The target is a bacterial DUF3791 domain-containing protein, possibly just one domain of it, with this sequence: MLTKQRRNIINFMVACINEFSSKFGLSTTEAFDYLHKYNGIAFIKDHYEVEHCLGLEDTIEDLVVVCKNNGGLLT

Its site is mostly helical. Target residues L2, I10, M13, V14, I17 and F32 form a hydrophobic surface, bordered by basic R6 and R7 and by polar T28, T29, D33 and H36.

The binder is a 77-residue miniprotein that meets this site with helices 2 and 3. It starts as: MSKIKKELEELRGTLRDVLGEDIKEFFEDIFDIVMDILDEDDEGNEEKKKQKKILLRQFVSVLAAIAKELEKKKKKQ

Co-folded model of the target and the binder:
Amino acid sequence: MLTKQRRNIINFMVACINEFSSKFGLSTTEAFDYLHKYNGIAFIKDHYEVEHCLGLEDTIEDLVVVCKNNGGLLT
Amino acid sequence: MSKIKKELEELRGTLRDVLGEDIKEFFEDIFDIVMDILDEDDEGNEEKKKQKKILLRQFVSVLAAIAKELEKKKKKQ
Repeated sequence: MLTKQRRNIINFMVACINEFSSKFGLSTTEAFDYLHKYNGIAFIKDHYEVEHCLGLEDTIEDLVVVCKNNGGLLT
Repeated sequence: MSKIKKELEELRGTLRDVLGEDIKEFFEDIFDIVMDILDEDDEGNEEKKKQKKILLRQFVSVLAAIAKELEKKKKKQ
């Protein structure tokens, strides 16, 4: 059973994955694989308190930077 | 609805032993949310039915993405 806070975090993570997919023209599978491989998923979870206060587009820009710093090629 | 829940439970059982710890928690949390959405009473409310379908599509797409990647890795081993 999920607390309200944890449910909100998961909702936000799903929204980020779908928005990232849309921004780069990726399938959901491609977006998830890239974000997981380059620590984007962990970043969203670990930084939820700050990131959910931003616009979703701002969080996606942070994800691009985080993944690039971890070896990702999308810019 | 009972059929969809059964299929999701079977998928969960299949993937439990192959998921990494960090992704297992995420998968389980999404799975729990999907089950809660499926259990919601929307009888007689067309707007709730529409919202339910939109949410299910978004969440199930991510579940399927996780399952597909793990299935791919399993076959490579």

All structures and binding effects described here are computed predictions, not laboratory measurements. Each round makes replacements in the parent sequence, meaning the best binder so far.

What happens when the starting binder receives I30S/D36N/E69R?

Prediction: The variant comes out far behind, with no reliable binding pose. On helix 2, I30 lay against target V14 and D36 formed a salt bridge with target R7. Giving up that hydrophobic surface and charge may outweigh any benefit of placing arginine near target D33.

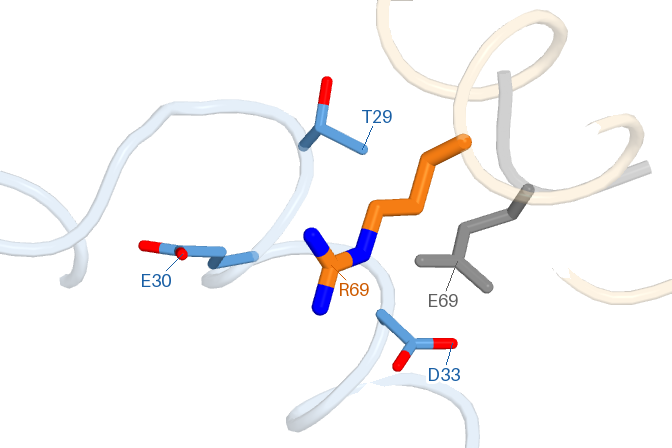
E69R near target T29, E30 and D33, with the old side chain gray, the new one orange and target residues blue. Here and below, any dashes link polar atoms that lie close in one sampled model; the text counts only contacts that most of the models share.

How does D22T/D29Y, on helix 2, fare?

Prediction: Predicted affinity decreases sharply, and the binder's placement becomes uncertain. D22 only grazed target H36, whereas D29 touched target L2 and I10 and paired with R6. A bulky, neutral tyrosine cannot keep that salt bridge, making it the likelier cause.

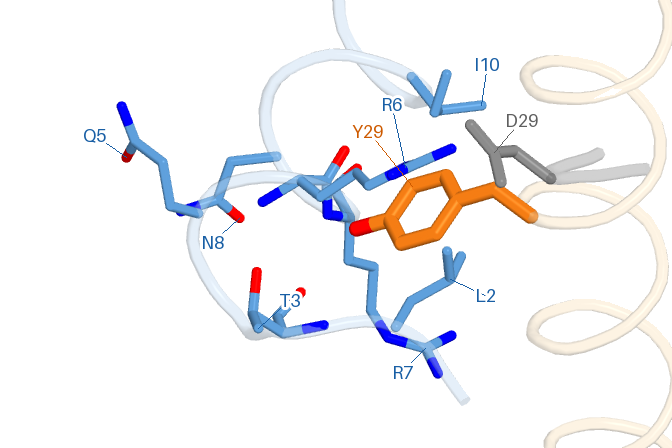
D29Y laid onto the parent's pose, near target L2, R6, R7 and I10.

What does I30Q/V62T/A65S do?

Prediction: It falls far behind and has no dependable pose. Binder I30 and V62 both covered target V14, with V62 also reaching I17, while A65 sat against target T28 and T29. All three replacements add polarity, which is probably costly to bury here.

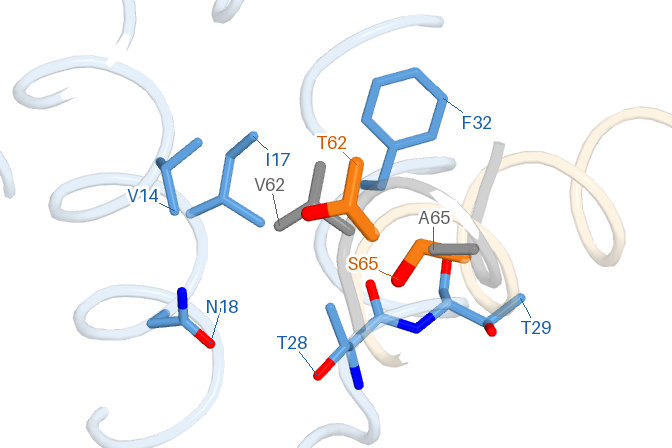
V62T/A65S laid onto the parent's pose, near target V14, I17, T28 and T29.

Where does F26L/E69H leave the design?

Prediction: It comes out far ahead and becomes the parent sequence. On helix 3, E69 had held a negative charge close to target D33; H69 instead hydrogen-bonds to D33 and rests on target F32. On helix 2, F26 touched target I10, M13, I17 and F32, while the smaller L26 keeps only M13. Relief of repulsion, an easier fit for leucine, or both could explain the gain.

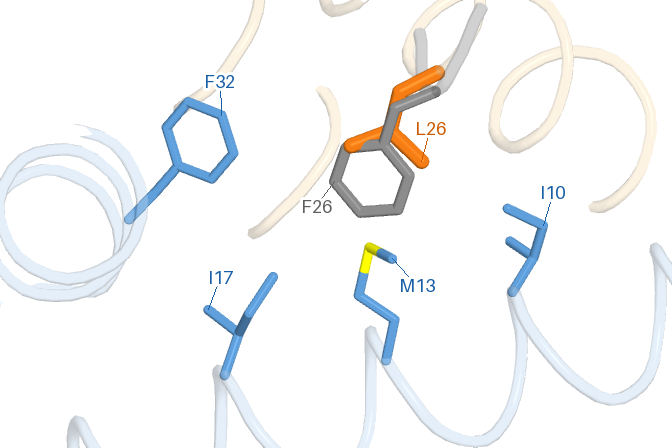
F26L beside target I10, M13, I17 and F32.

What follows from L26F/I33V?

Prediction: Modelled affinity decreases greatly. F26 regains its broader contacts, but V33 reaches only target I10, where isoleucine also met L2 and R7. New contacts elsewhere, including a salt bridge from binder E25 to target K45, do not compensate. More contact need not mean a better fit, though either replacement could be responsible.

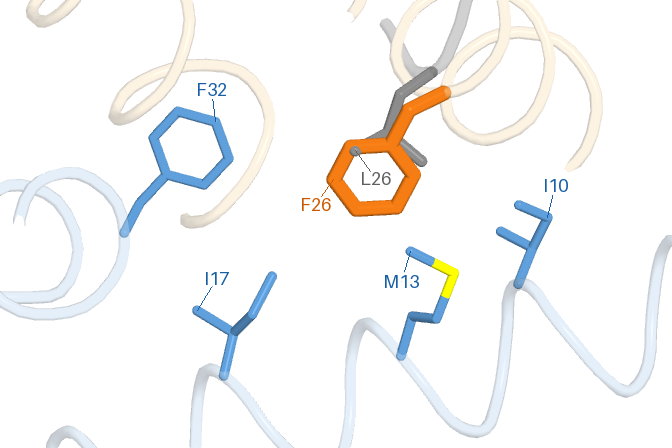
L26F among target I10, M13, I17 and F32.

How does the binder respond to D29I/V62K?

Prediction: It lands far behind, without a settled pose. Isoleucine cannot reproduce the salt bridge from D29 to target R6, and lysine brings a long, charged side chain to where V62 met hydrophobic target V14 and I17. Both are plausible liabilities.

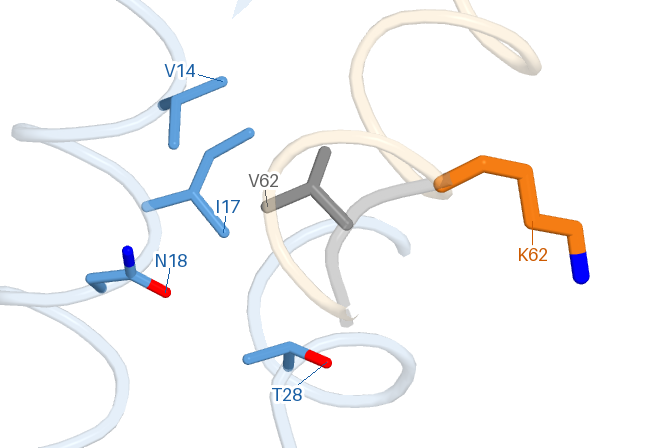
V62K near target V14, I17, N18 and T28.

What is the effect of E25S/D29S/Q58E?

Prediction: There is a large decrease in predicted affinity, and no trustworthy pose. Binder E25 and D29 both paired with target R6, so the serines remove both of its acidic partners. Q58, on helix 3, touched target N18 and made a backbone hydrogen bond with it; the effect of a charge there cannot be separated out.

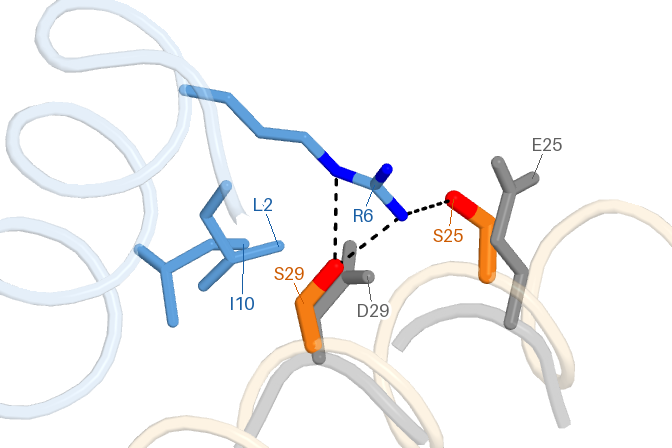
E25S/D29S beside target L2, R6 and I10.

How does I23M/D36F/K72V compare with the parent sequence?

Prediction: It comes out far behind. M23 keeps contact with target H36 and adds F32, but the salt bridges from D36 to target R7 and from K72 to target D33 disappear. F36 scarcely reaches R7, V72 finds no steady partner, and binder I30 leaves target V14. These losses probably outweigh the added packing.

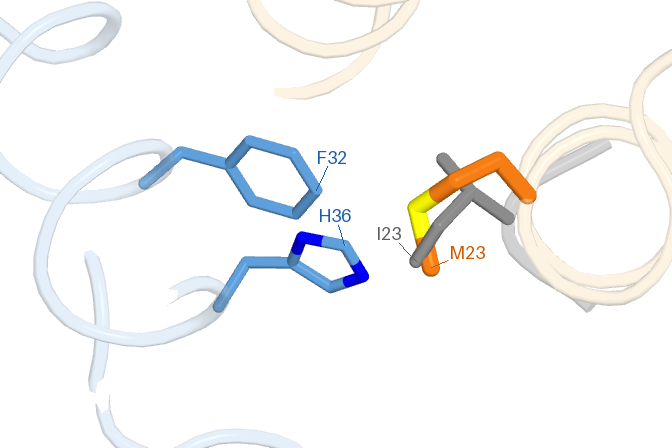
I23M next to target F32 and H36.

What comes of E25P/Q58F?

Prediction: Expected affinity decreases steeply, and the complex is poorly defined. Proline removes the charge that E25 offered target R6 and may distort helix 2. Phenylalanine also puts a large ring where Q58 met polar target N18.

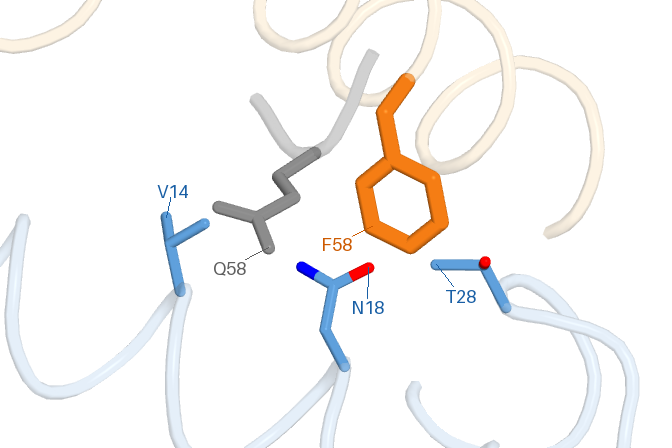
Q58F laid onto the parent's pose, near target V14, N18 and T28.

What if the binder carries I33V/S61Q/V62Y?

Prediction: It finishes far behind and cannot be placed reliably. On helix 3, S61 lay against target T28 and V62 against target V14 and I17, so larger side chains may crowd the interface. I33V again shortens a residue that spanned target L2, R7 and I10.

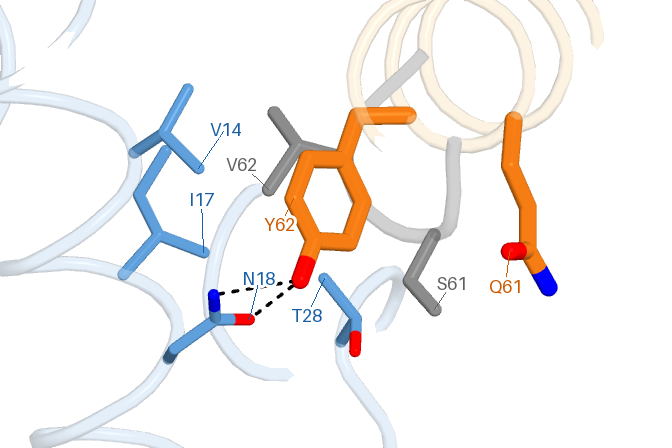
S61Q/V62Y beside target V14, I17, N18 and T28.

How does I30T/F59N turn out?

Prediction: Computed affinity decreases markedly. T30 loses the contact with target V14 and only brushes I10. On helix 3, N59 still touches target V14 but no longer N11, as the ring did. Smaller, polar residues probably cover this patch less well.

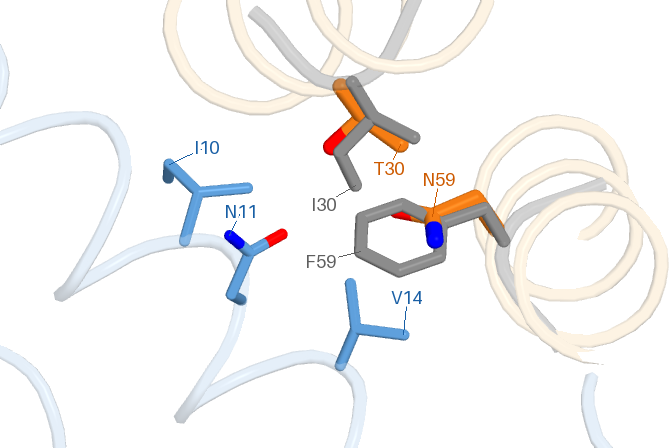
I30T/F59N near target I10, N11 and V14.

What does a round with V62H/H69N yield?

Prediction: The variant ends far behind, its pose unresolved. Histidine is bigger and more polar than the valine that fitted against target V14 and I17. Asparagine, meanwhile, may not match the way H69 lay on target F32 while hydrogen-bonding to D33.

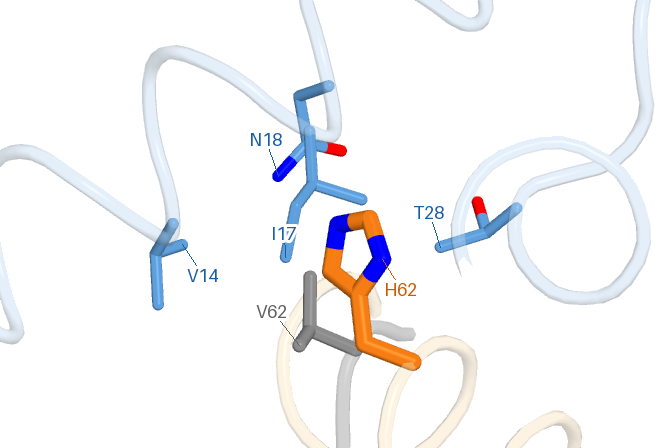
V62H laid onto the parent's pose, near target V14, I17, N18 and T28.

What changes with D36W/A65Y/K68N?

Prediction: Predicted affinity decreases by a wide margin, and no clear pose emerges. Tryptophan forfeits the salt bridge from D36 to target R7. Tyrosine probably lacks room where A65 nestled among target T28, T29 and F32, and asparagine shortens the lysine that touched T29.

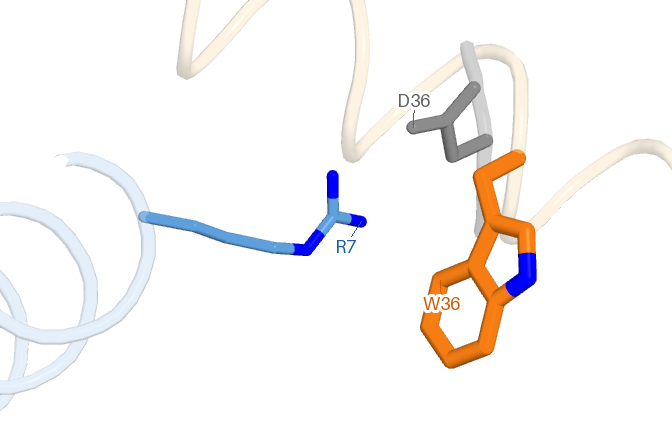
D36W laid onto the parent's pose, beside target R7.

How does the design do with I30V/D32E/H69V?

Prediction: It comes out ahead, and all three replacements enter the parent sequence. On helix 2, D32 had no steady contact, but the longer E32 touches target M1 and L2 and hydrogen-bonds to their backbone. V69 stays on target F32 without the hydrogen bond to D33, and V30 only skims target I10 and V14. Glutamate's extra reach is a plausible source of the gain, though this round does not isolate it.

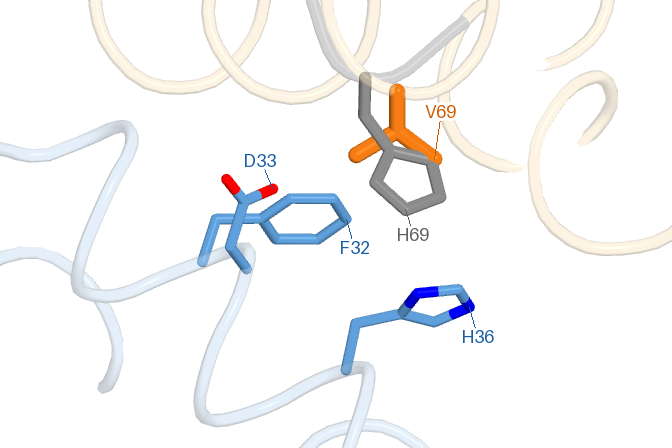
H69V near target F32, D33 and H36.

What is the result of D22S/D36M?

Prediction: Modelled affinity decreases. Binder position 22 has no steady contact before or after. M36 lies against target R7 but cannot form aspartate's salt bridge, and the bridge from binder E25 to target R6 is also lost. Packing seems an incomplete substitute for charge pairing here.

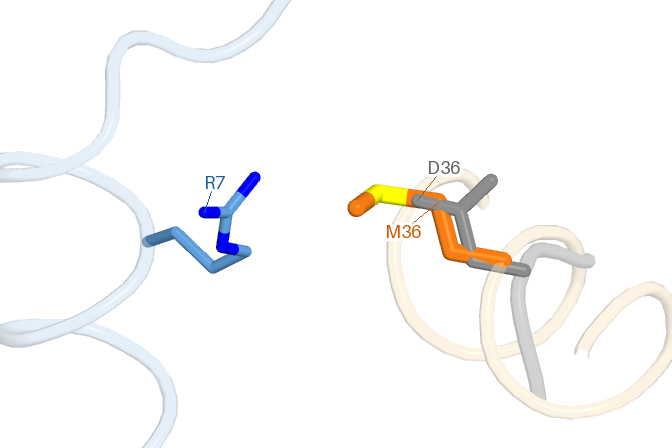
D36M beside target R7.

Where does D29L/E32L/A65L stand?

Prediction: It stands far behind, with no convincing pose. Leucine side chains can supply neither the salt bridge from D29 to target R6 nor the hydrogen bonds from E32 to target M1 and L2. L65 may also overfill the space by target T28, T29 and F32.

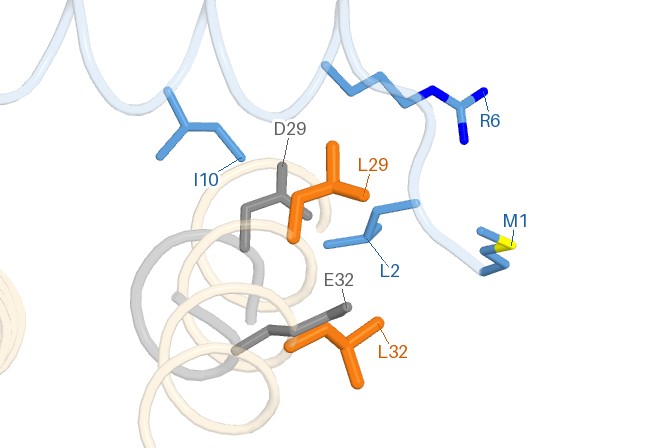
D29L/E32L near target M1, L2, R6 and I10.

What happens with L55T/A64P on helix 3?

Prediction: Expected affinity decreases strongly. Neither position steadily touches the target before or after, so contacts do not explain the result. Proline may disrupt the helix that presents neighbouring binder residues V62 and A65.

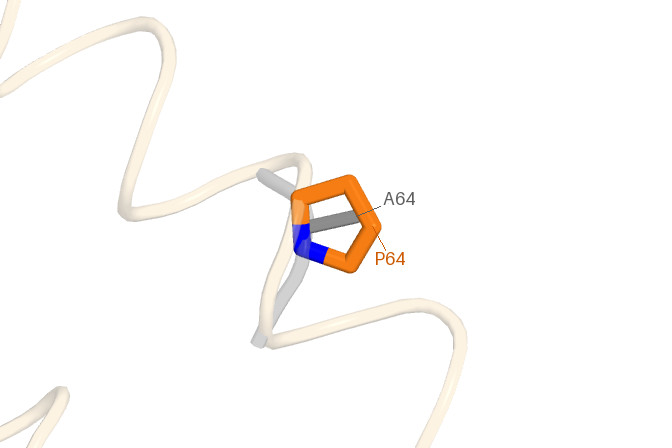
A64P, with no target residue close enough to be drawn.

How does D29Y/V62F/V69L perform?

Prediction: It comes out far behind, and its placement is uncertain. Tyrosine again removes a charge facing target R6. F62 and L69 remain hydrophobic but are larger than the valines that met target V14 and I17, and F32, respectively, suggesting that size may matter too.

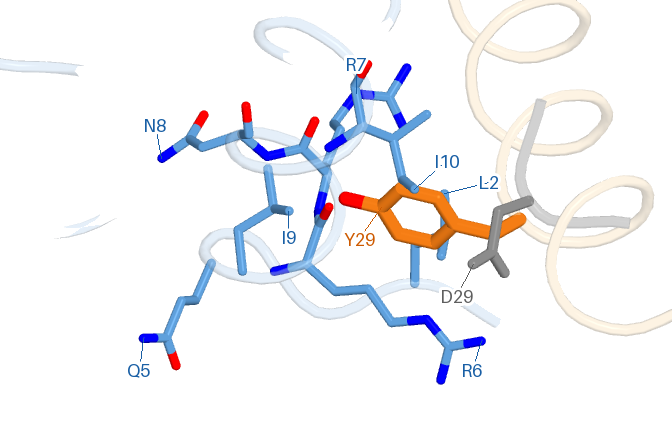
D29Y laid onto the parent's pose, among target L2, R6, R7 and I10.

What does I23T/A65E/V69P bring?

Prediction: A large decrease in computed affinity follows, with no reliable pose. Binder I23, A65 and V69 all touched target F32, and I23 also met H36. Threonine offers less hydrophobic surface, glutamate risks burying a charge, and proline may bend helix 3.

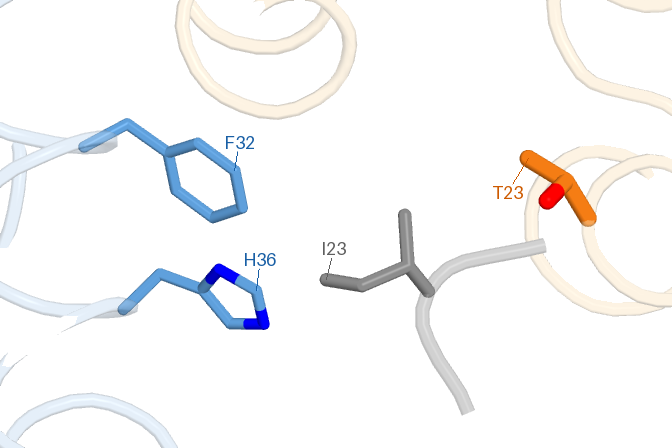
I23T laid onto the parent's pose, beside target F32 and H36.

The best design overall carries F26L/I30V/D32E/E69V. It comes out far ahead of the start in the prediction, with a confidently modelled interface. Its sequence is: MSKIKKELEELRGTLRDVLGEDIKELFEDVFEIVMDILDEDDEGNEEKKKQKKILLRQFVSVLAAIAKVLEKKKKKQ

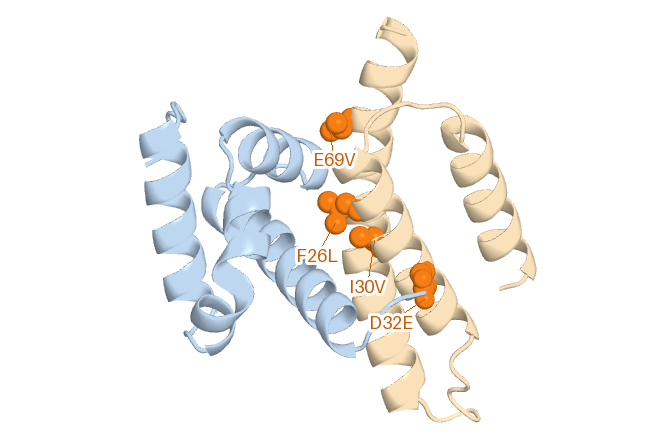
The final complex, with the target pale blue, the binder pale orange and side chains that differ from the start as orange spheres.

What does this target want from a binder?

The predictions favor acidic residues along helix 2: E25 and D29 for target R6, D36 for target R7, and E32 to reach the backbone of target M1 and L2. Beside them, they favor a hydrophobic face, with I33 on target L2 and I10, L26 on target M13, F59 and V62 over target V14, and I23, I66 and V69 around target F32. Polar Q58 and S61 suit target N18 and T28, and both gains came with a neutral residue at binder position 69.

They disfavor removing the acids that pair with arginine, adding bulk or polarity at binder V62 and A65, making positions 30 and 59 polar, and putting proline in either contact helix. Because every round combined replacements, these preferences for individual positions remain inferences.